# Nanobody mutations at a mixed polar and aliphatic site on Metallopeptidase toxin 4

The site on Metallopeptidase toxin 4, from Streptomyces, mixes charged and aliphatic side chains across helices, strands and loops. A binder must cover nonpolar surface without stranding the polar groups beside it. Here a script mutates a 126-residue nanobody, and each design is compared with the running best. All structures and changes in binding are computed, and none is measured.

Target sequence: MNLTVEVAQLFGRREIVRQVKRLAPLAAREITYTVPGRLAEVRIVVTGPKALPGLIVEAETALLDGEPSRSHASRELRETRQLARTAQARAVPTPEGGAVLLVNAMEHRTTHEVAVTLVHELTHAAQFTRRGVLERIVGDRNDAYGLRRQRPREAREYLREVEEHEREAYEAEYLADRIA

Starting nanobody: QVQLVESGGGPVEAGGSLRLSCAASGRTYDILSMAWFRQAPGKEREFLSVLKPLFGNPSIADSVKGRFTMSRDPAKITVYLQMNGLKPEDTAVYYCAAGEVVGLDLETIREEMDDWGQGTQVTVSS

Modelled complex:
């Protein structure tokens, strides 16, 4: 498992960045022992609220069959801005089965809050390696960006899986108490 | 909207190197794709390279591939154009431009850019 931490388009928040660097390997160990799946390559990017939506959309475009139209890309960026306005983080899979974890430093005040976020997002990174999960996310993202339509049944199955995966990530958050 | 300032231009002898910088400022904390163009006297503005803010490698025009490379400061909205093996035909005003993070079509990329710098002169002598 290769785990990296970098900063993108963030001024300040040096203590939060330091805690992400310190806690990320500890959280990854807890997830590896407890959560079904595995951690492949994980790239953690610590950033701010203004950059976060664009970075999410940029990461998603790596999953697509090609470059989306400007109109589809703009619509997804607007929707992502709305959903991410106060988001603490977001996990996006890579085409190779790894993950990009985008962390909003401005939504964290304590070491424990960082630990909770890392456990939550690393749970998603493990989920991305499970059979069929990456393929369903790729299908959904290509449909959202207008590159390849998915069937209504596939869309419903994807949404049900997202809900189940989010519940699992919340249930794993107790692991944060073991590292912070 | 976004203010872009190029620097690093100037005279250089053929075969030499220059590194151009483009700094973004203003209402700029949205994620931007950044691009380099150049315009020689009497010619249309020519696309050179474009780079997304965090992921992927730069797309570089065939005319300069192997000689020019583009990079970014990972912590800031600043991009660089490293120009090696310069030739007199590289003499031009070099422009930095910014556009959307996604949805760029390289065939129409000049029209896709939202903001432009004022340019920096590069003059390559024989």
């Amino acid at each position: 498992m290769n785990l990296t931490v970098e900063v993108a388009q963030l001024f300040g928040r040096r203590e939060i960045v330091r805690q992400v660097k310190r806690l990320a390997p500890l959280a990854a160990r807890e997830i590896t022992y407890t959560v079904p799946g595995r951690l492949a390559e994980v790239r953690i990017v610590v950033t701010g609220p203004k950059a976060l939506p664009g970075l999410i959309v940029e990461a998603e475009t790596a999953l697509l069959d090609g470059e989306p139209s400007r109109s589809h890309a703009s619509r997804e960026l607007r929707e992502t801005r709305q959903l991410a306005r106060t988001a603490q983080a977001r996990a996006v899979p890579t085409p190779e089965g790894g993950a990009v974890l985008l962390v909003n430093a401005m939504e964290h005040r304590t070491t424990h809050e960082v630990a909770v976020t890392l456990v939550h997002e690393l749970t998603h990174a493990a989920q991305f390696t499970r059979r069929g999960v990456l393929e369903r996310i790729v299908g959904d993202r290509n449909d959202a960006y207008g590159l390849r339509r998915q069937r209504p049944r596939e869309a419903r199955e994807y949404l049900r899986e997202v809900e189940e995966h989010e519940r699992e990530a919340y249930e794993a958050e107790y692991l944060a108490d073991r590292i912070a | 909207q976004v203010q872009l300032v190029e620097s690093g231009g100037g005279p250089v002898e053929a075969g030499g190197s220059l590194r151009l910088s483009c700094a973004a400022s203003g209402r700029t904390y949205d994620i931007l794709s950044m691009a380099w163009f150049r315009q020689a006297p009497g010619k249309e503005r020519e696309f050179l390279s474009v780079l997304k803010p965090l992921f992927g490698n730069p797309s570089i025009a065939d005319s300069v591939k192997g000689r020019f490379t583009m990079s970014r400061d990972p912590a800031k909205i600043t991009v660089y154009l490293q120009m090696n093996g310069l030739k007199p035909e590289d003499t031009a005003v070099y422009y930095c431009a910014a556009g959307e993070v996604v949805g760029l079509d390289l065939e129409t990329i000049r029209e896709e850019m939202d903001d432009w710098g004022q340019g920096t002169q590069v003059t390559v002598s024989s």

Residues are numbered sequentially along each chain, not by an antibody scheme, and all mutations are in the binder. The starting design, which is the first running best, has no reliably modelled position on the target.

## 1. L54M

Taken alone, the L54M variant is predicted to bind less tightly than the running best. This CDR2 mutation replaces a branched hydrophobic side chain with a more flexible one. Neither design docks reliably, so contacts cannot explain the loss.

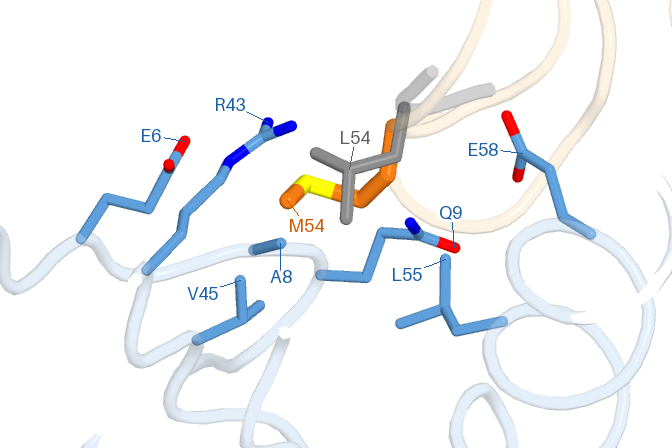
L54M near target R43, V45, L55 and E58, with the old side chain gray, the new one orange and target residues blue. Dashes in these pictures mark polar contacts in a single prediction; a bond that most other predictions lack is treated as absent in the text.

## 2. F55I/E100Y

Introducing F55I/E100Y decreases the predicted affinity. CDR2 loses an aromatic ring, while CDR3 exchanges a carboxylate for a phenol. The binding mode stays uncertain, and this design cannot separate the two effects.

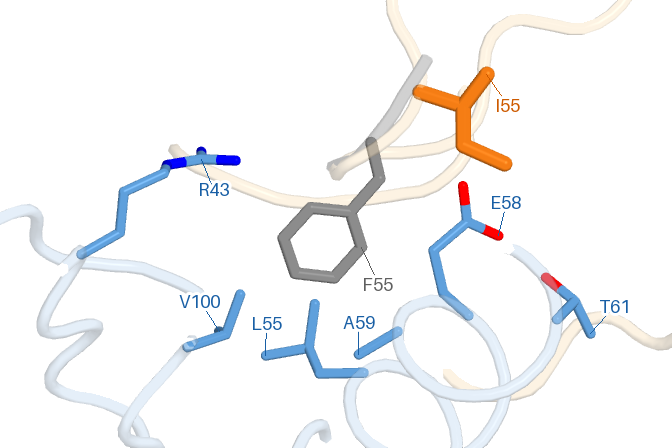
F55I with target L55, E58, A59 and V100.

## 3. E100T

The E100T variant is expected to keep roughly the affinity of the running best, and is not adopted. Threonine shortens this CDR3 side chain and removes its charge. With neither design convincingly placed, the tie says little about what the position needs.

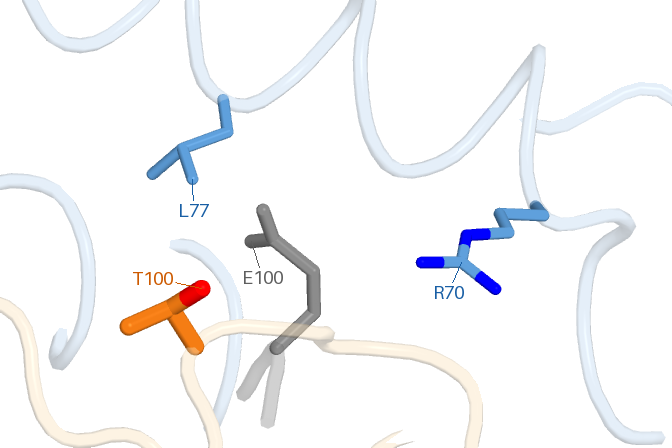
E100T with target R70 and L77.

## 4. Y29F/K52G/G103E

With Y29F/K52G/G103E introduced, the computed affinity falls. CDR1 loses a hydroxyl, CDR2 trades a positive charge for backbone freedom, and CDR3 gains an acid in place of glycine. No dependable interface emerges to show which change matters.

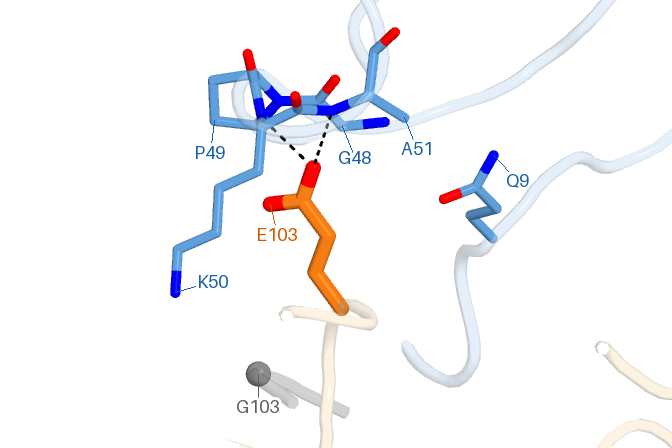
G103E with target Q9, P49, K50 and A51, the old binder laid onto the new pose.

## 5. Y29P/D30Y/E100I

Predicted affinity following Y29P/D30Y/E100I decreases relative to the running best. Proline restricts the CDR1 backbone, and two acidic side chains give way to larger nonpolar surfaces. The placement remains unresolved, as does the cause.

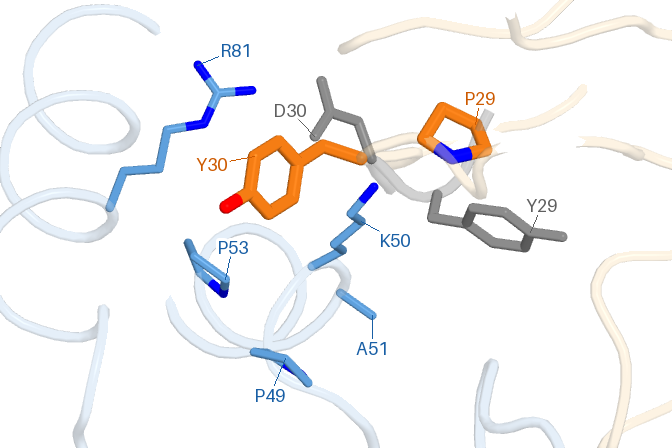
D30Y and Y29P with target K50, A51, P53 and R81.

## 6. Y29Q/P53N/L54K

The Y29Q/P53N/L54K variant is modelled as binding less tightly than the running best. All three positions, one in CDR1 and two in CDR2, become more polar. Lost hydrophobic surface could be responsible, but there are no trustworthy contacts to test this.

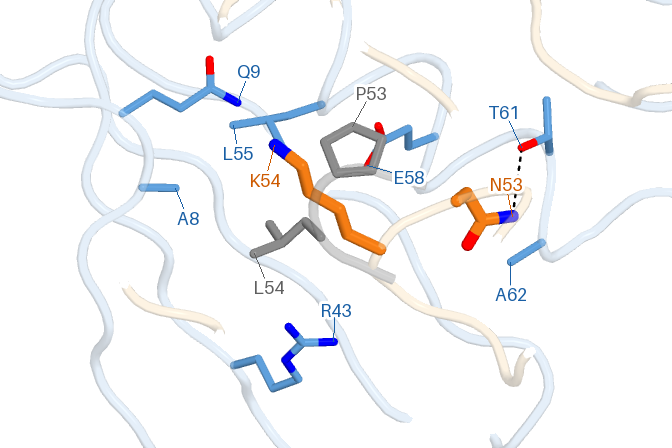
L54K and P53N with target Q9, R43, L55 and E58.

## 7. P53L

Introducing P53L leaves the predicted affinity about unchanged, and proline is retained. Leucine frees the CDR2 backbone and supplies the amide hydrogen that proline lacks, yet the nanobody still finds no well-defined position.

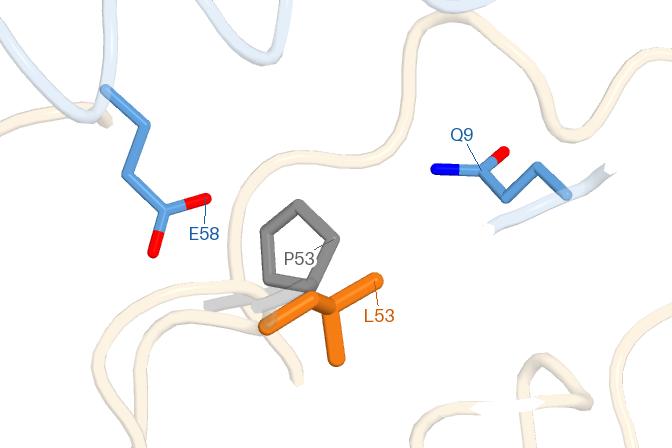
P53L with target Q9 and E58.

## 8. F55I

The F55I variant is expected to lose affinity. Isolated from E100Y, the exchange of a flat ring for a smaller, β-branched side chain is unfavorable by itself. This suggests a preference for phenylalanine, although the uncertain docking offers no structural reason. The starting design remains the running best.

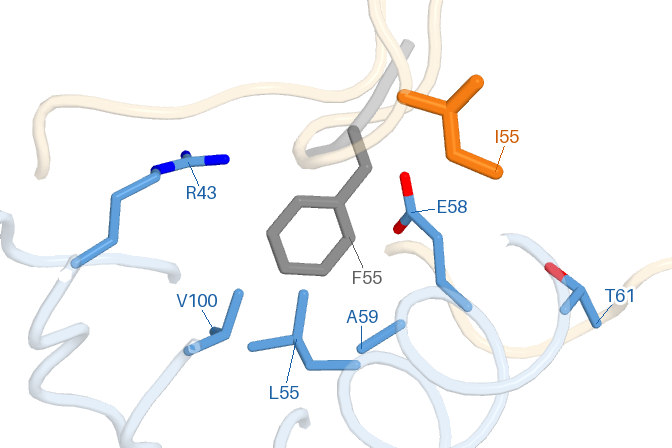
F55I with target R43, L55, E58 and T61.

## 9. Y29W/L54F/D105R

With Y29W/L54F/D105R introduced, the predicted affinity rises sharply, and this design becomes the running best. Where there was no reliable pose, a defined interface appears.

In CDR1, W29 lies against target K50 and A51, where a broad indole can cover the lysine's methylene chain and the alanine's methyl group. In CDR2, F54 rests on target A8, Q9, L55 and E58, and its backbone hydrogen-bonds to target R43 and E58. In CDR3, R105 hydrogen-bonds to the backbone of target E67. Replacing aspartate may also relieve repulsion near that glutamate. Because the mutations arrive together, none can be credited individually.

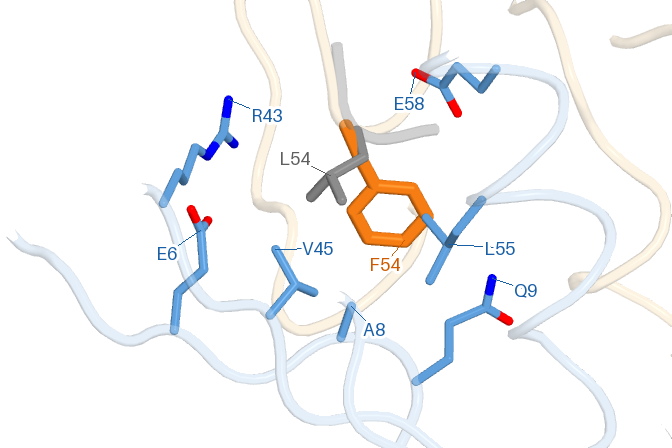
L54F with target A8, Q9, R43, L55 and E58.

## 10. D30E/L32F/R105F

Computed affinity following D30E/L32F/R105F decreases greatly, and the running best stands. Before mutation, binder D30 forms a salt bridge with target R81, L32 sits against target G54 and L77, and R105 bonds to the target E67 backbone. Afterwards, the model no longer settles on a binding mode.

Glutamate keeps the charge but changes its reach, a ring at 32 may crowd the target helix, and phenylalanine at 105 has no side-chain donor. Any of these could contribute.

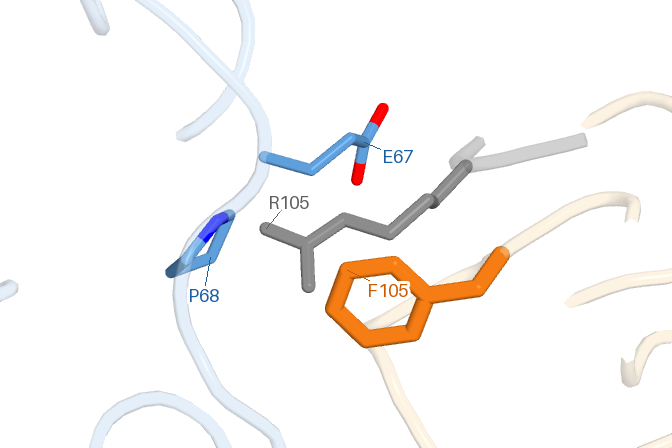
R105F with target E67 and P68.

## 11. P53W

Taken alone, the P53W variant is predicted to bind more tightly, and it becomes the running best. Binder P53 only grazes target E58, whereas W53 hydrogen-bonds to it through the backbone. The newly available amide hydrogen is a plausible cause. Leucine offers the same group without benefit in design 7, so the gain may depend on an established interface or on tryptophan itself.

Nearby contacts also adjust. Binder K52 gains a salt bridge with target E67, and the T28 backbone bonds to target Q9. Binder F54 shifts its packing from target Q9 and E58 toward E6, while binder I77 loses contact with target Q9.

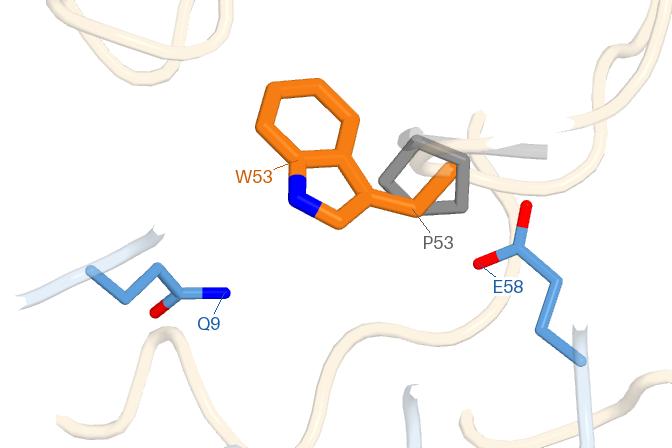
P53W with target Q9 and E58.

## 12. F54L/R105N

Introducing F54L/R105N greatly increases the predicted affinity, giving a new running best. Binder F54 contacts target E6, A8, V45 and L55, with a backbone hydrogen bond to E58. Leucine instead nestles among target R43, V45, L55 and E58, and its backbone bonds to both R43 and E58. The smaller side chain may let CDR2 seat more closely.

Binder F55 moves off target R43 and V45 and onto A62. Binder L32 gains packing with target L77, and framework P74 with target A8, although the T28 backbone bond to target Q9 is lost. At position 105, neither arginine nor asparagine holds a persistent contact in this background, so the interface does not reveal that mutation's share.

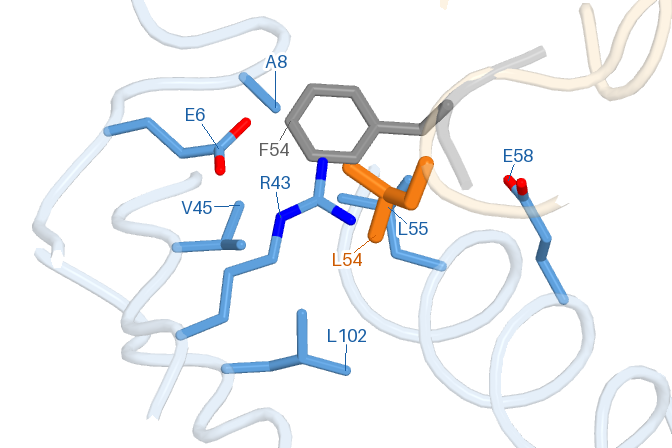
F54L with target R43, V45, L55 and E58.

## 13. L54F

The L54F variant is expected to lose much of the affinity of the running best, so leucine stays. The ring again extends toward target E6 and A8, and position 54 loses its backbone bond to target R43. Binder F55 leaves target A62, and P74 loses both its packing on target A8 and its main-chain bond with Q9. New contacts, from the binder T28 backbone to target Q9 and from binder E112 to target R70, do not compensate.

With N105 held constant, this design isolates position 54 and supports F54L as a major source of the preceding gain. Phenylalanine appears too bulky for the closest fit, and the improvement in design 9 may have come despite it.

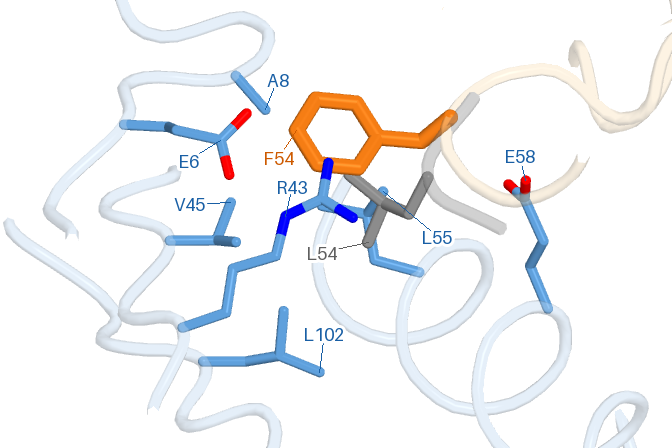
L54F with target E6, A8, R43, V45 and L55.

## 14. I31P/L32Y/V102A

With I31P/L32Y/V102A introduced, the modelled affinity falls steeply, and the mutations are discarded. Binder V102 covers target V57, T61 and A73, whereas the shorter alanine makes no lasting contact. Y32 lies on target V57 and E58 instead of the G54 and L77 surface used by leucine. P31 gives up isoleucine's marginal contact with target Q9.

The whole nanobody shifts. Binder W29 moves off target A51 and onto P53 and R81, and the R27 backbone bonds to target K50. The binder's T28 bond to target Q9 and D30 salt bridge with target R81 both break. Too little bulk at 102 and too much at 32 are plausible causes, though proline may also distort CDR1.

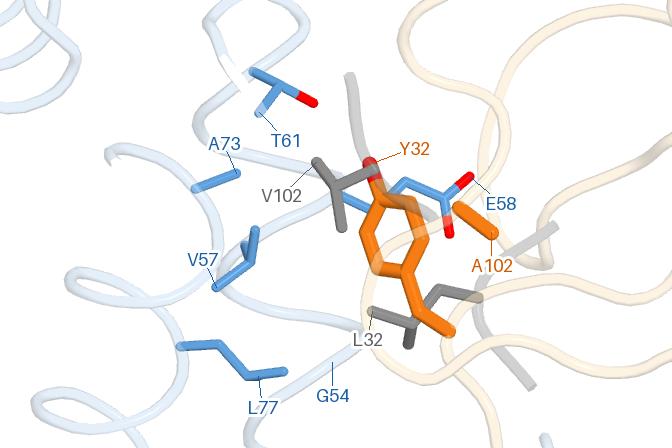
L32Y and V102A with target G54, V57, T61, A73 and L77.

## 15. T28R/L104I

Predicted affinity following T28R/L104I decreases markedly, leaving the running best in place. Binder T28 hydrogen-bonds to target Q9, whereas the long, positive R28 merely brushes target K50, itself positive. In CDR3, I104 preserves leucine's backbone bond to target E67.

Elsewhere, binder W29, L32 and P74 lose their packing on target A51, L77 and A8, respectively, and binder R72 approaches the like charge of target R43. The contacts point more toward T28R, but neither mutation is tested alone.

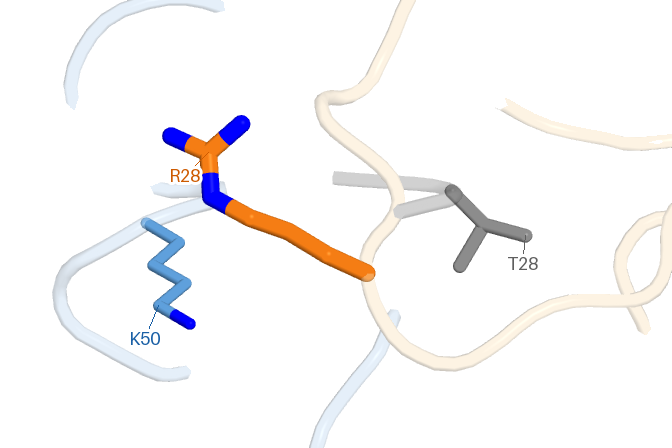
T28R with target K50, the old binder laid onto the new pose.

## The resulting nanobody

Design 12 is the best overall, with a confidently modelled interface and far stronger predicted binding than the start. Its net mutations are Y29W/P53W/D105N, since position 54 returns to leucine.

Final sequence: QVQLVESGGGPVEAGGSLRLSCAASGRTWDILSMAWFRQAPGKEREFLSVLKWLFGNPSIADSVKGRFTMSRDPAKITVYLQMNGLKPEDTAVYYCAAGEVVGLNLETIREEMDDWGQGTQVTVSS

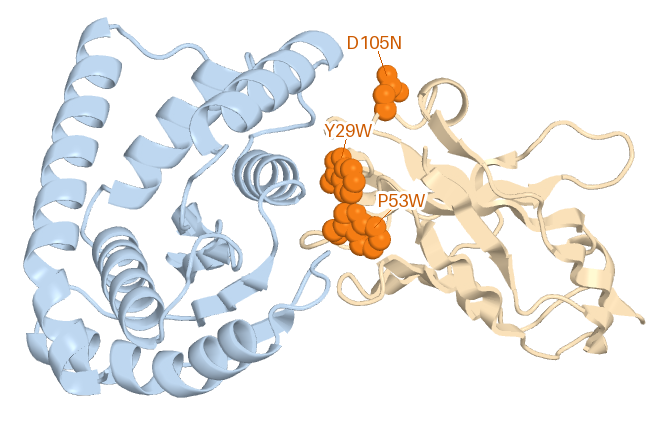
The final complex, with the target pale blue, the binder pale orange and side chains that differ from the start as orange spheres.

## What the target wants from a binder

The predictions favor a CDR2 whose backbone at positions 53 to 55 hydrogen-bonds to target E58. Tryptophan is preferred to proline at 53, and leucine fits best of the residues tried at 54, against target V45 and L55. Binder F55 covers target A59, A62 and V100, while K52 pairs with target E67.

The favored CDR1 has a small polar residue at 28 for target Q9, tryptophan at 29 over target K50 and A51, and leucine at 32 against target G54 and L77. Acidic binder residues D30 and E100 both engage target R81. In CDR3, V102 supplies compact hydrophobic bulk against target V57, T61 and A73, and the L104 backbone bonds to target E67. Framework residues P74, A75 and I77 lie along target V7 to F11. Most of these preferences rest on contacts or combined mutations, not isolated tests.

The predictions most clearly disfavor phenylalanine at 54 in the established interface. Methionine at 54 and isoleucine at 55 also fare worse, though only in unreliably docked designs. Aromatic rings at 32, truncation at 102 and arginine at 28 warrant caution, since each occurs in a combination with a large predicted loss.